The target is the outer membrane protein assembly factor BamD from Nitrospirota, possibly a single domain of it: MFSLCLFLLLFGCGNPEAKSKELYGTAQFEEQQRNFKHARQLYEQIVKEYPNTETAKQAETRLRELEGK

The starting binder is a nanobody: QVQLVESGGGLVQPGGSLRLSCAASGSNFRAYEHGWYRQAPGKQRELVAHIFSSGKALYADSVKGRFTISRDNAKNTVYLQMNSLKPEDTAVYYCNEVDVDYIGPGSGGLEGYGSWGQGTQVTVSS

Predicted structure:
Amino acid sequence: MFSLCLFLLLFGCGNPEAKSKELYGTAQFEEQQRNFKHARQLYEQIVKEYPNTETAKQAETRLRELEGK
Amino acid sequence: QVQLVESGGGLVQPGGSLRLSCAASGSNFRAYEHGWYRQAPGKQRELVAHIFSSGKALYADSVKGRFTISRDNAKNTVYLQMNSLKPEDTAVYYCNEVDVDYIGPGSGGLEGYGSWGQGTQVTVSS
């Protein structure tokens, strides 16, 4: 049973950093298409759903920059 | 740094198809993200398609349903299958390779990040 628990920790513990990075890249794609409302929604989703990731810190910064000021 | 070489461009009639290839020389291809951009004379370069390391792909609205981006990790090659080509698809097509860790906060997918190839000309004309 020890090996099964270790296996689940390696494969089944989720990958919030990878998921959040893909969402961030999608938001960047939307910005490049000038779909800024969609991009902001994706950055907000990252912050809400993956708050403990380095990507969430980046998304918060980008949201502030999009406010422009 | 990595070198990217695009190929497969050419002259094709409207409604025709082409497949572009982008061979990457270097390391870590599988971990990077790739994209195709195009630039028509007198216009700004525009993003056409992007593929994540996961294999998920995104497309500009102007090409959605007609173009398909894909990768072959064993060959370090990115492809763009272009179907139902229109005269407005005429441009030089560039492939791009990006390490997402180089994209800082606020980049917004700006041009100038990552490595770029020399481009391949696609001309769609009667």

The site is mostly helical. The binder's CDR2 lies against target E22, G25, T26 and F29, while CDR3 reaches target K21, Q28 and Q58. Numbering is sequential along each chain, not an antibody scheme. Every structure and outcome here is a computed prediction, with no assay behind it.

## Variant 1

Q: Binder S54 hydrogen-bonds to target E22, D101 salt-bridges target K21, and I103 and G106 graze the surface. How do S54->G, D101->A, I103->Y and G106->E affect the bound state?

A: It is predicted to be destabilised, and no reliable pose emerges. Removing the hydroxyl and carboxylate probably costs polar anchors, though the substitutions cannot be separated.

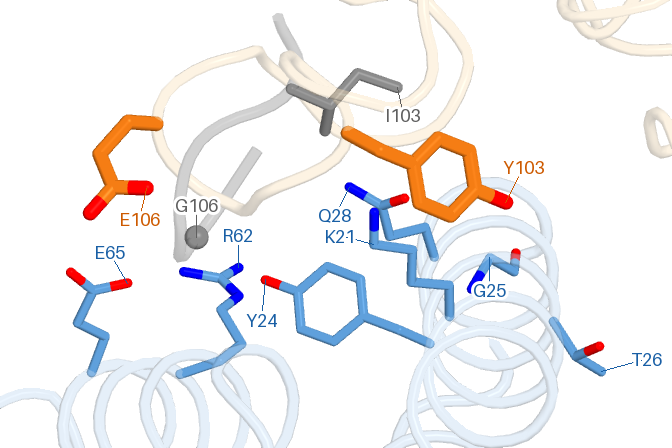
I103->Y and G106->E on the earlier pose near target Y24, R62 and E65, with old side chains gray, new ones orange and target residues blue. Dashes in these pictures mark polar contacts in a single prediction; some don't hold up in repeat predictions, and the text doesn't count them.

## Variant 2

Q: In CDR3, G108 brushes target Q28 and E111 brushes target Q32. Does a variant with G108->R and E111->L outperform the starting design?

A: Yes, by a wide predicted margin, and both are kept. R108 lies over target G25 and hydrogen-bonds to target Q28 and the K21 backbone, while L111 makes no lasting contact. Arginine's reach plausibly anchors the loop, but losing an acid near an acid-rich helix may also help.

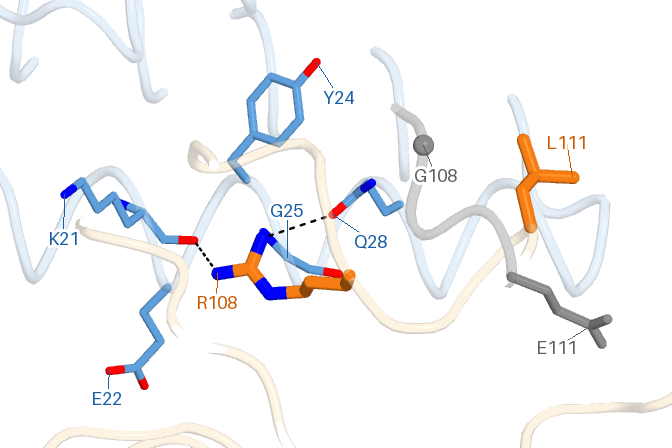
G108->R and E111->L near target K21, G25 and Q28.

## Variant 3

Q: In CDR2, F52 covers target E22 and G25, and S54 hydrogen-bonds to that E22. Are F52->L and S54->Y neutral for binding?

A: No, they are predicted to be highly detrimental, leaving no trustworthy pose. Glycine exposes a flat patch of helix that probably suits a ring, and tyrosine may be too long to replace serine's bond.

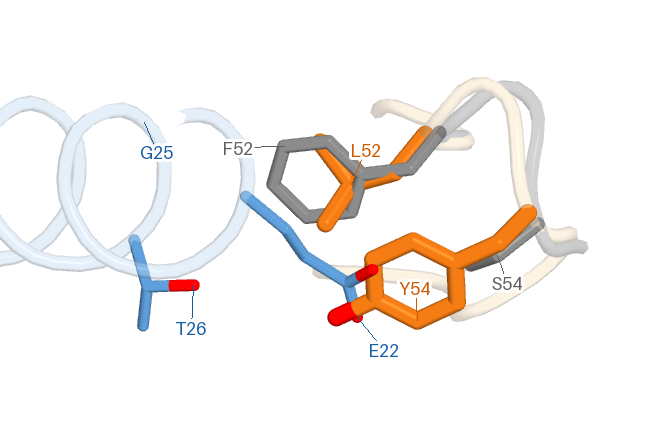
F52->L and S54->Y on the earlier pose, by target E22, G25 and T26.

## Variant 4

Q: Binder Y59 skims target F29 and Q33, and D101 pairs with target K21. What do Y59->D and D101->W do to the bound state?

A: They destabilise it in the model. The pose shifts, W101 rests on target G25, and binder P105 loses its contacts. The new packing apparently fails to repay these losses and the missing salt bridge.

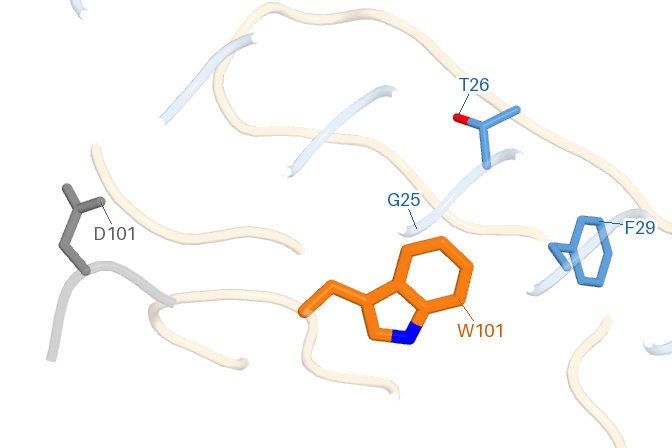
D101->W near target G25, T26 and F29.

## Variant 5

Q: Y32 in CDR1 has no lasting contact, and L110 in CDR3 leans on target Q32. Does adding Y32->K and L110->Q beat the best design so far?

A: Yes, predicted binding improves, and both carry forward. The pose shifts, bringing Q110 and L111 against target Q28, while K32 stays out of contact. Glutamine may suit this polar surface better than leucine, though neither substitution is tested alone.

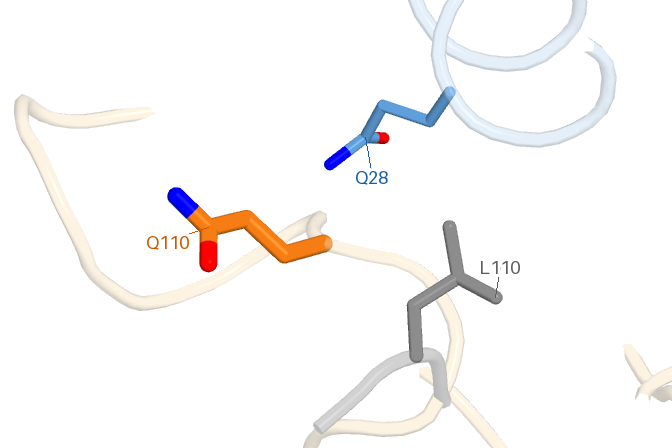
L110->Q beside target Q28.

## Variant 6

Q: Binder F52 covers target E22 and G25, Y59 and G109 graze the site, and L111 meets target Q28, F29 and Q32. Is combining F52->L, Y59->W, G109->D and L111->R neutral?

A: No, predicted binding is far worse, with no dependable pose. Shrinking F52 and placing a charge against target F29 are both plausible causes.

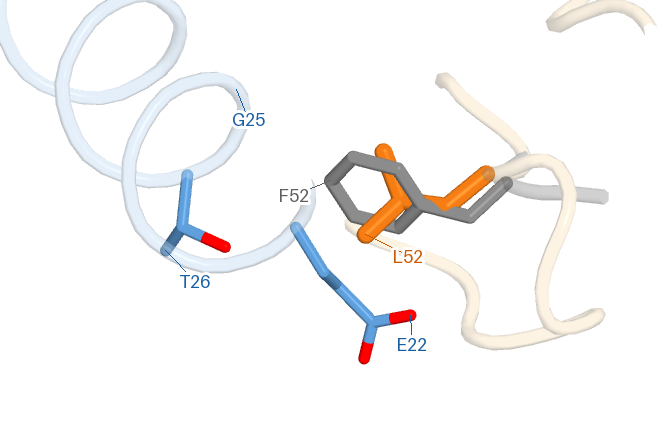
F52->L on the earlier pose, by target E22, G25 and T26.

## Variant 7

Q: Binder L58 rests on target T26 and F29, Y59 skims that F29, and S107 and Y113 now lack steady contacts. How do L58->M, Y59->Q, S107->W and Y113->S affect the complex?

A: It is predicted to be stabilised, and all are kept. M58 and Q59 retain the old contacts, S113 adds none, and W107 settles against target Y24 and Q58. Binder K56 also gains a hydrogen bond to target T26. Tryptophan's broad ring is the likeliest contributor, since it adds packing where serine had none.

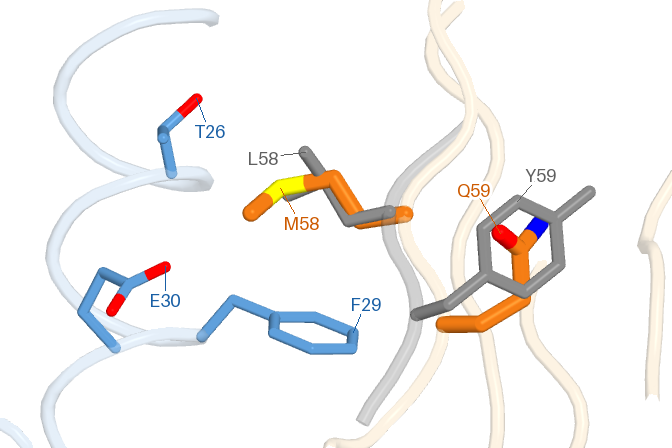
L58->M and Y59->Q near target T26, F29 and E30.

## Variant 8

Q: Neither S53 in CDR2 nor Y102 in CDR3 holds the target. Does a variant with S53->I and Y102->N outperform the best design so far?

A: No, they are predicted to perform alike, so it is not adopted. Both positions stay out of contact, and a lost backbone bond from binder G104 to target Q58 seems to cost little.

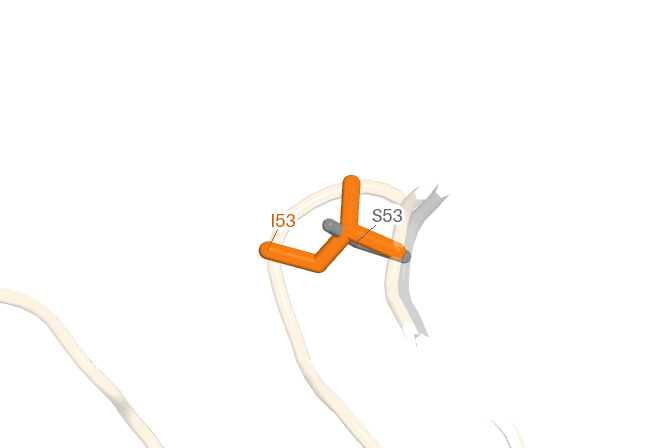
S53->I, with no target residue close enough to draw.

## Variant 9

Q: Binder S53 makes no contact, while W107 lies against target Y24 and Q58. Are S53->I and W107->P neutral?

A: No, the model finds them detrimental. P107 loses the ring's contacts, and binder R108 and Q110 lose hydrogen bonds. Since variant 8 tolerates I53, the likely cause is proline, which removes surface and constrains the loop.

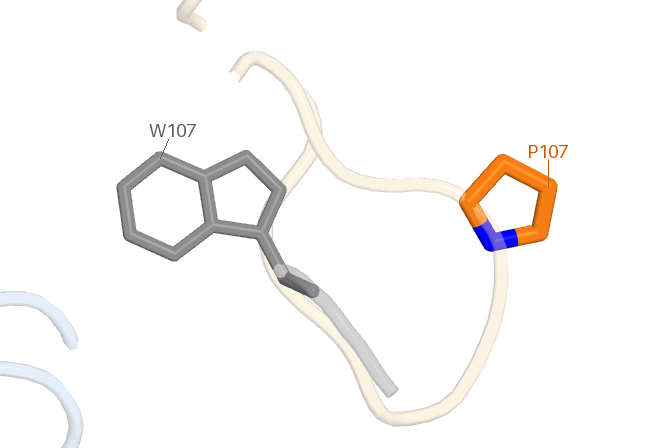
W107->P, with no target residue within drawing range.

## Variant 10

Q: Binder F52 and W107 provide aromatic packing, R108 now salt-bridges target E65, and Q110 bonds to target K21 and Q28. What is the impact of F52->L, W107->S, R108->G and Q110->G?

A: The bound state is strongly destabilised in the prediction. L52 still meets target E22 and G25, but S107 loses contact and both glycines merely graze target Q28. Stripping these CDR3 side chains probably removes much of the grip, and F52->L may add to the damage.

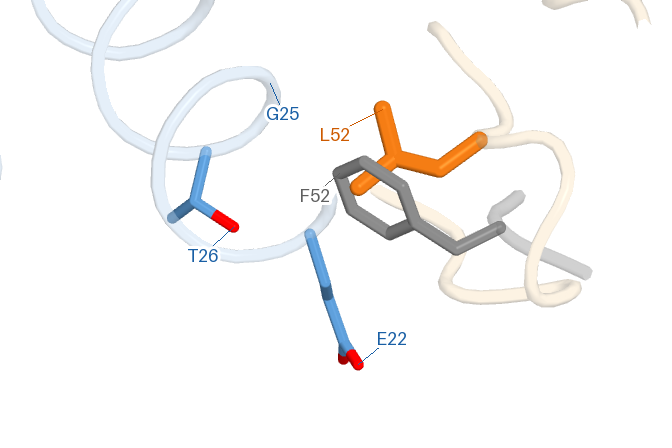
F52->L beside target E22, G25 and T26.

## Variant 11

Q: N28 and A31 in CDR1 have no lasting target contact. Do N28->I and A31->S improve on the best design so far?

A: No, the variant is predicted to underperform. Neither new residue engages the target. Binder G104 loses its bond to target Q58, but variant 8 tolerates that, so the contacts leave this result unexplained.

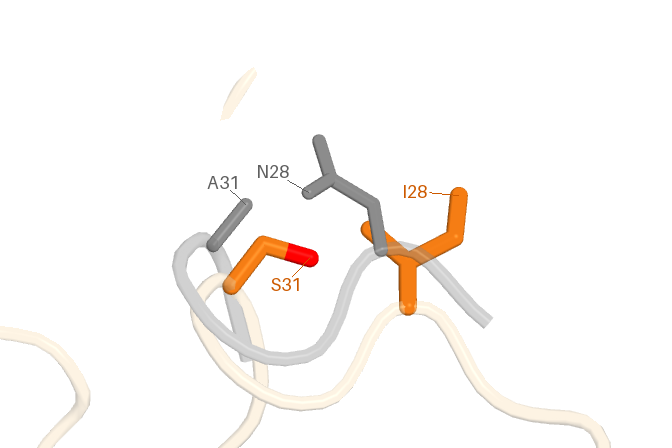
N28->I and A31->S, with no target residue near enough to show.

## Variant 12

Q: Binder W107 meets target Y24 and Q58, while L111 nestles against target Q28 and F29 and bonds to that Q28 through its backbone. Are W107->Y and L111->P neutral?

A: No, they are predicted to be very harmful. The pose shifts, Y107 only skims target K21 and Q58, and P111 loses target F29, its backbone bond moving to target Q32. A smaller ring and a stiffer backbone may both unseat CDR3.

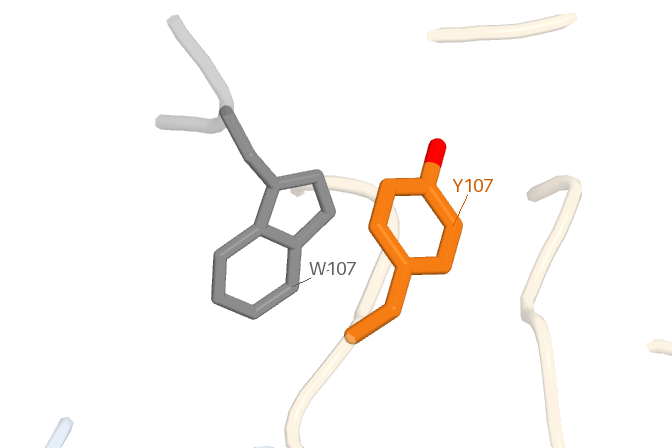
W107->Y, with no target residue close enough to draw.

## Variant 13

Q: Binder F52 and S54 hold target E22, V100 touches target K21, and L111 meets target Q28 and F29. How do F52->P, S54->F, V100->I and L111->F affect the bound state?

A: It is predicted to be greatly destabilised, and no credible pose is found. As in variant 3, CDR2 loses both its ring at 52 and its hydroxyl, though crowding in CDR3 could contribute.

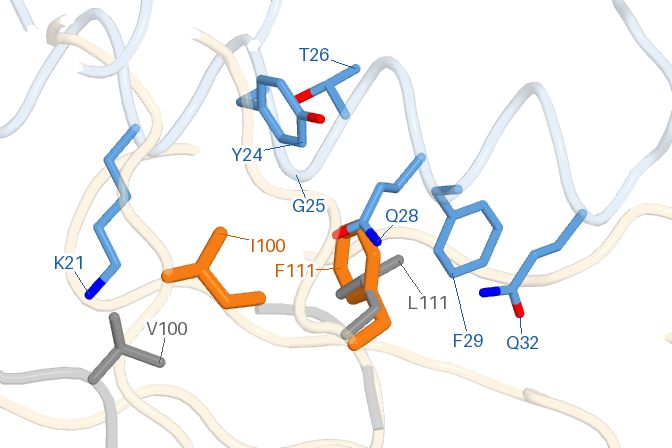
L111->F and V100->I on the earlier pose, near target K21, Q28 and F29.

## Variant 14

Q: E33 in CDR1 salt-bridges target K21, and F52 covers target E22 and G25. Does a variant with E33->Q and F52->I outperform the best design so far?

A: No, it falls far short in the model. Binder Q33 bonds to the target K21 backbone instead, I52 loses target G25, and binder S54 and K56 lose their hydrogen bonds, although S53 gains one. Both the missing charge and the missing ring probably matter.

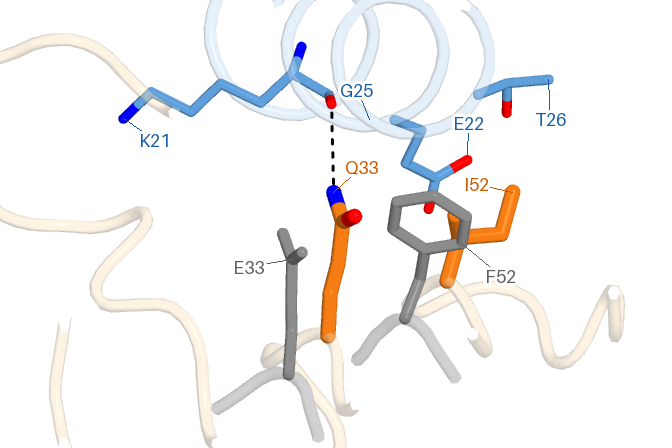
F52->I and E33->Q near target K21, E22 and G25.

## Variant 15

Q: Binder A31 and S53 both lack steady contacts. Are A31->S and S53->I neutral?

A: Yes, predicted binding is about the same, and neither is kept. Both remain out of contact. This points to N28->I as the likelier problem in variant 11, perhaps through the shape of CDR1.

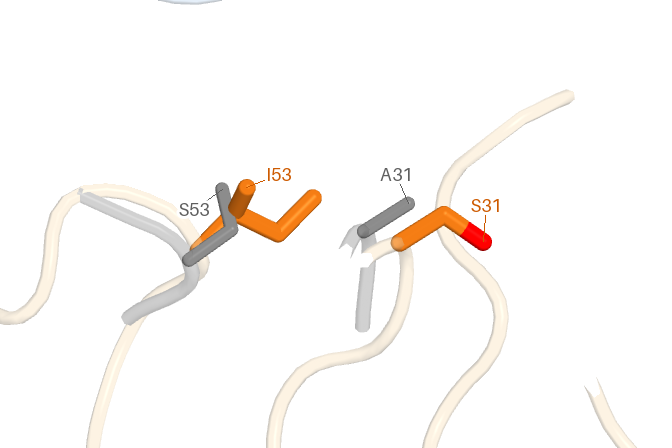
S53->I and A31->S, with no target residue within drawing range.

## Variant 16

Q: Binder N28 has no target partner, while W107 rests on target Y24 and Q58. What do N28->I and W107->P do to the complex?

A: They are predicted to destabilise it. I28 adds no contact, P107 keeps target Q58 but loses Y24, and binder I103 lets go of target K21 and E54. Lost packing again seems likely to matter, though N28->I is also suspect.

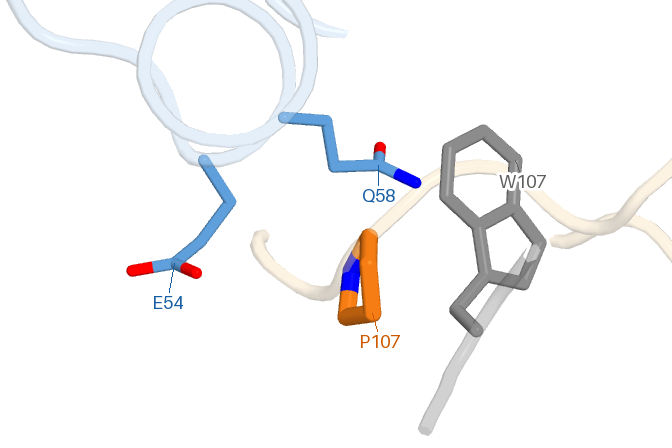
W107->P near target E54 and Q58.

## Variant 17

Q: Neither R30 in CDR1 nor S53 in CDR2 engages the target. Do R30->S and S53->I beat the best design so far?

A: No, the two designs perform alike in the prediction, and nothing is carried forward. Neither new side chain finds a partner, which probably explains the tolerance.

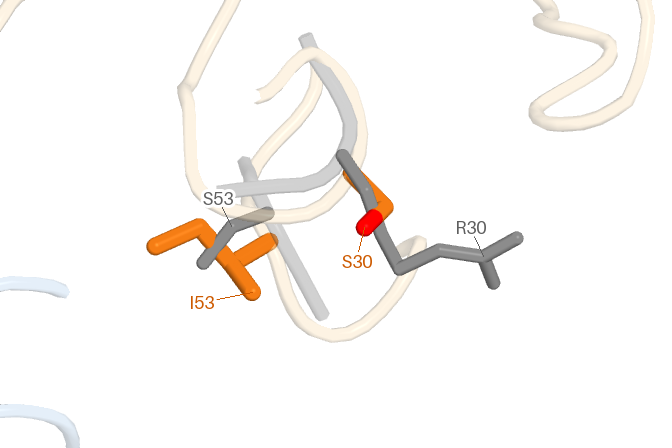
R30->S and S53->I, with no target residue near enough to show.

## Variant 18

Q: Binder G109 brushes target Y24 and Q28, and L111 sits against target Q28 and F29. Are G109->P and L111->T neutral?

A: No, predicted binding is much worse. The pose shifts, P109 grazes target Q32, T111 loses contact, and binder W107 leaves target Y24. Proline may bend the loop unfavorably, while threonine probably lacks leucine's hydrophobic reach.

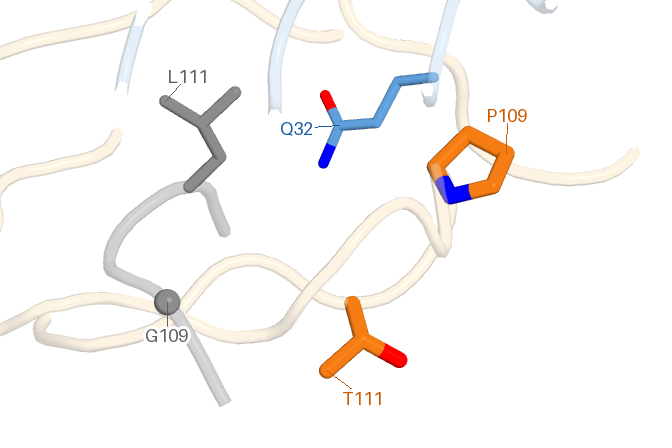
L111->T and G109->P near target Q32.

## What this target wants

The best design overall is variant 7, which also carries the substitutions from variants 2 and 5. It has a confidently modelled interface and is predicted to bind far better than the start: QVQLVESGGGLVQPGGSLRLSCAASGSNFRAKEHGWYRQAPGKQRELVAHIFSSGKAMQADSVKGRFTISRDNAKNTVYLQMNSLKPEDTAVYYCNEVDVDYIGPGWRGQLGSGSWGQGTQVTVSS

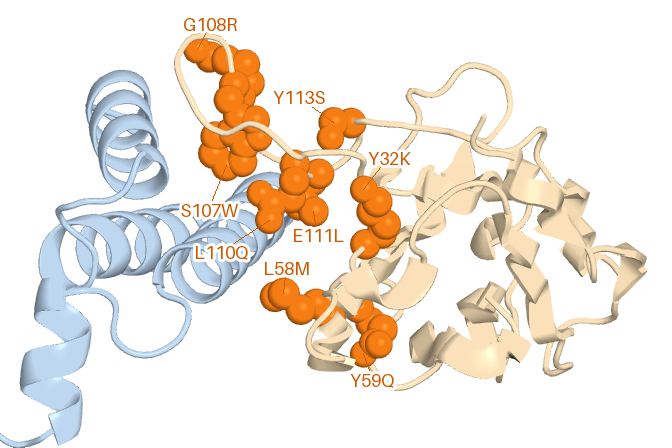
The final complex, target pale blue and binder pale orange, with side chains that differ from the start as orange spheres.

The predictions favor a flat aromatic at binder 52 over target E22 and G25, with a small hydrogen-bonding serine at 54. Every variant replacing F52 fares far worse in the model, though always alongside other substitutions. Target F29 is matched by binder L47, H50, M58 and L111, a largely hydrophobic cluster. Target K21 appears to want an acidic partner, supplied at first by D101 and finally by E33.

In CDR3, the predictions favor a large ring at 107 against target Y24 and Q58, and long polar side chains at 108 and 110. R108 reaches target E65, despite the like charge of nearby target R62, and the backbones of 108, 110 and 111 bond to target Q28.

The models argue against prolines at 107, 109 or 111, against trimming these CDR3 side chains and, less clearly, against isoleucine at binder 28. Binder positions 30, 31, 53 and 102 tolerate the substitutions tried, with no predicted gain.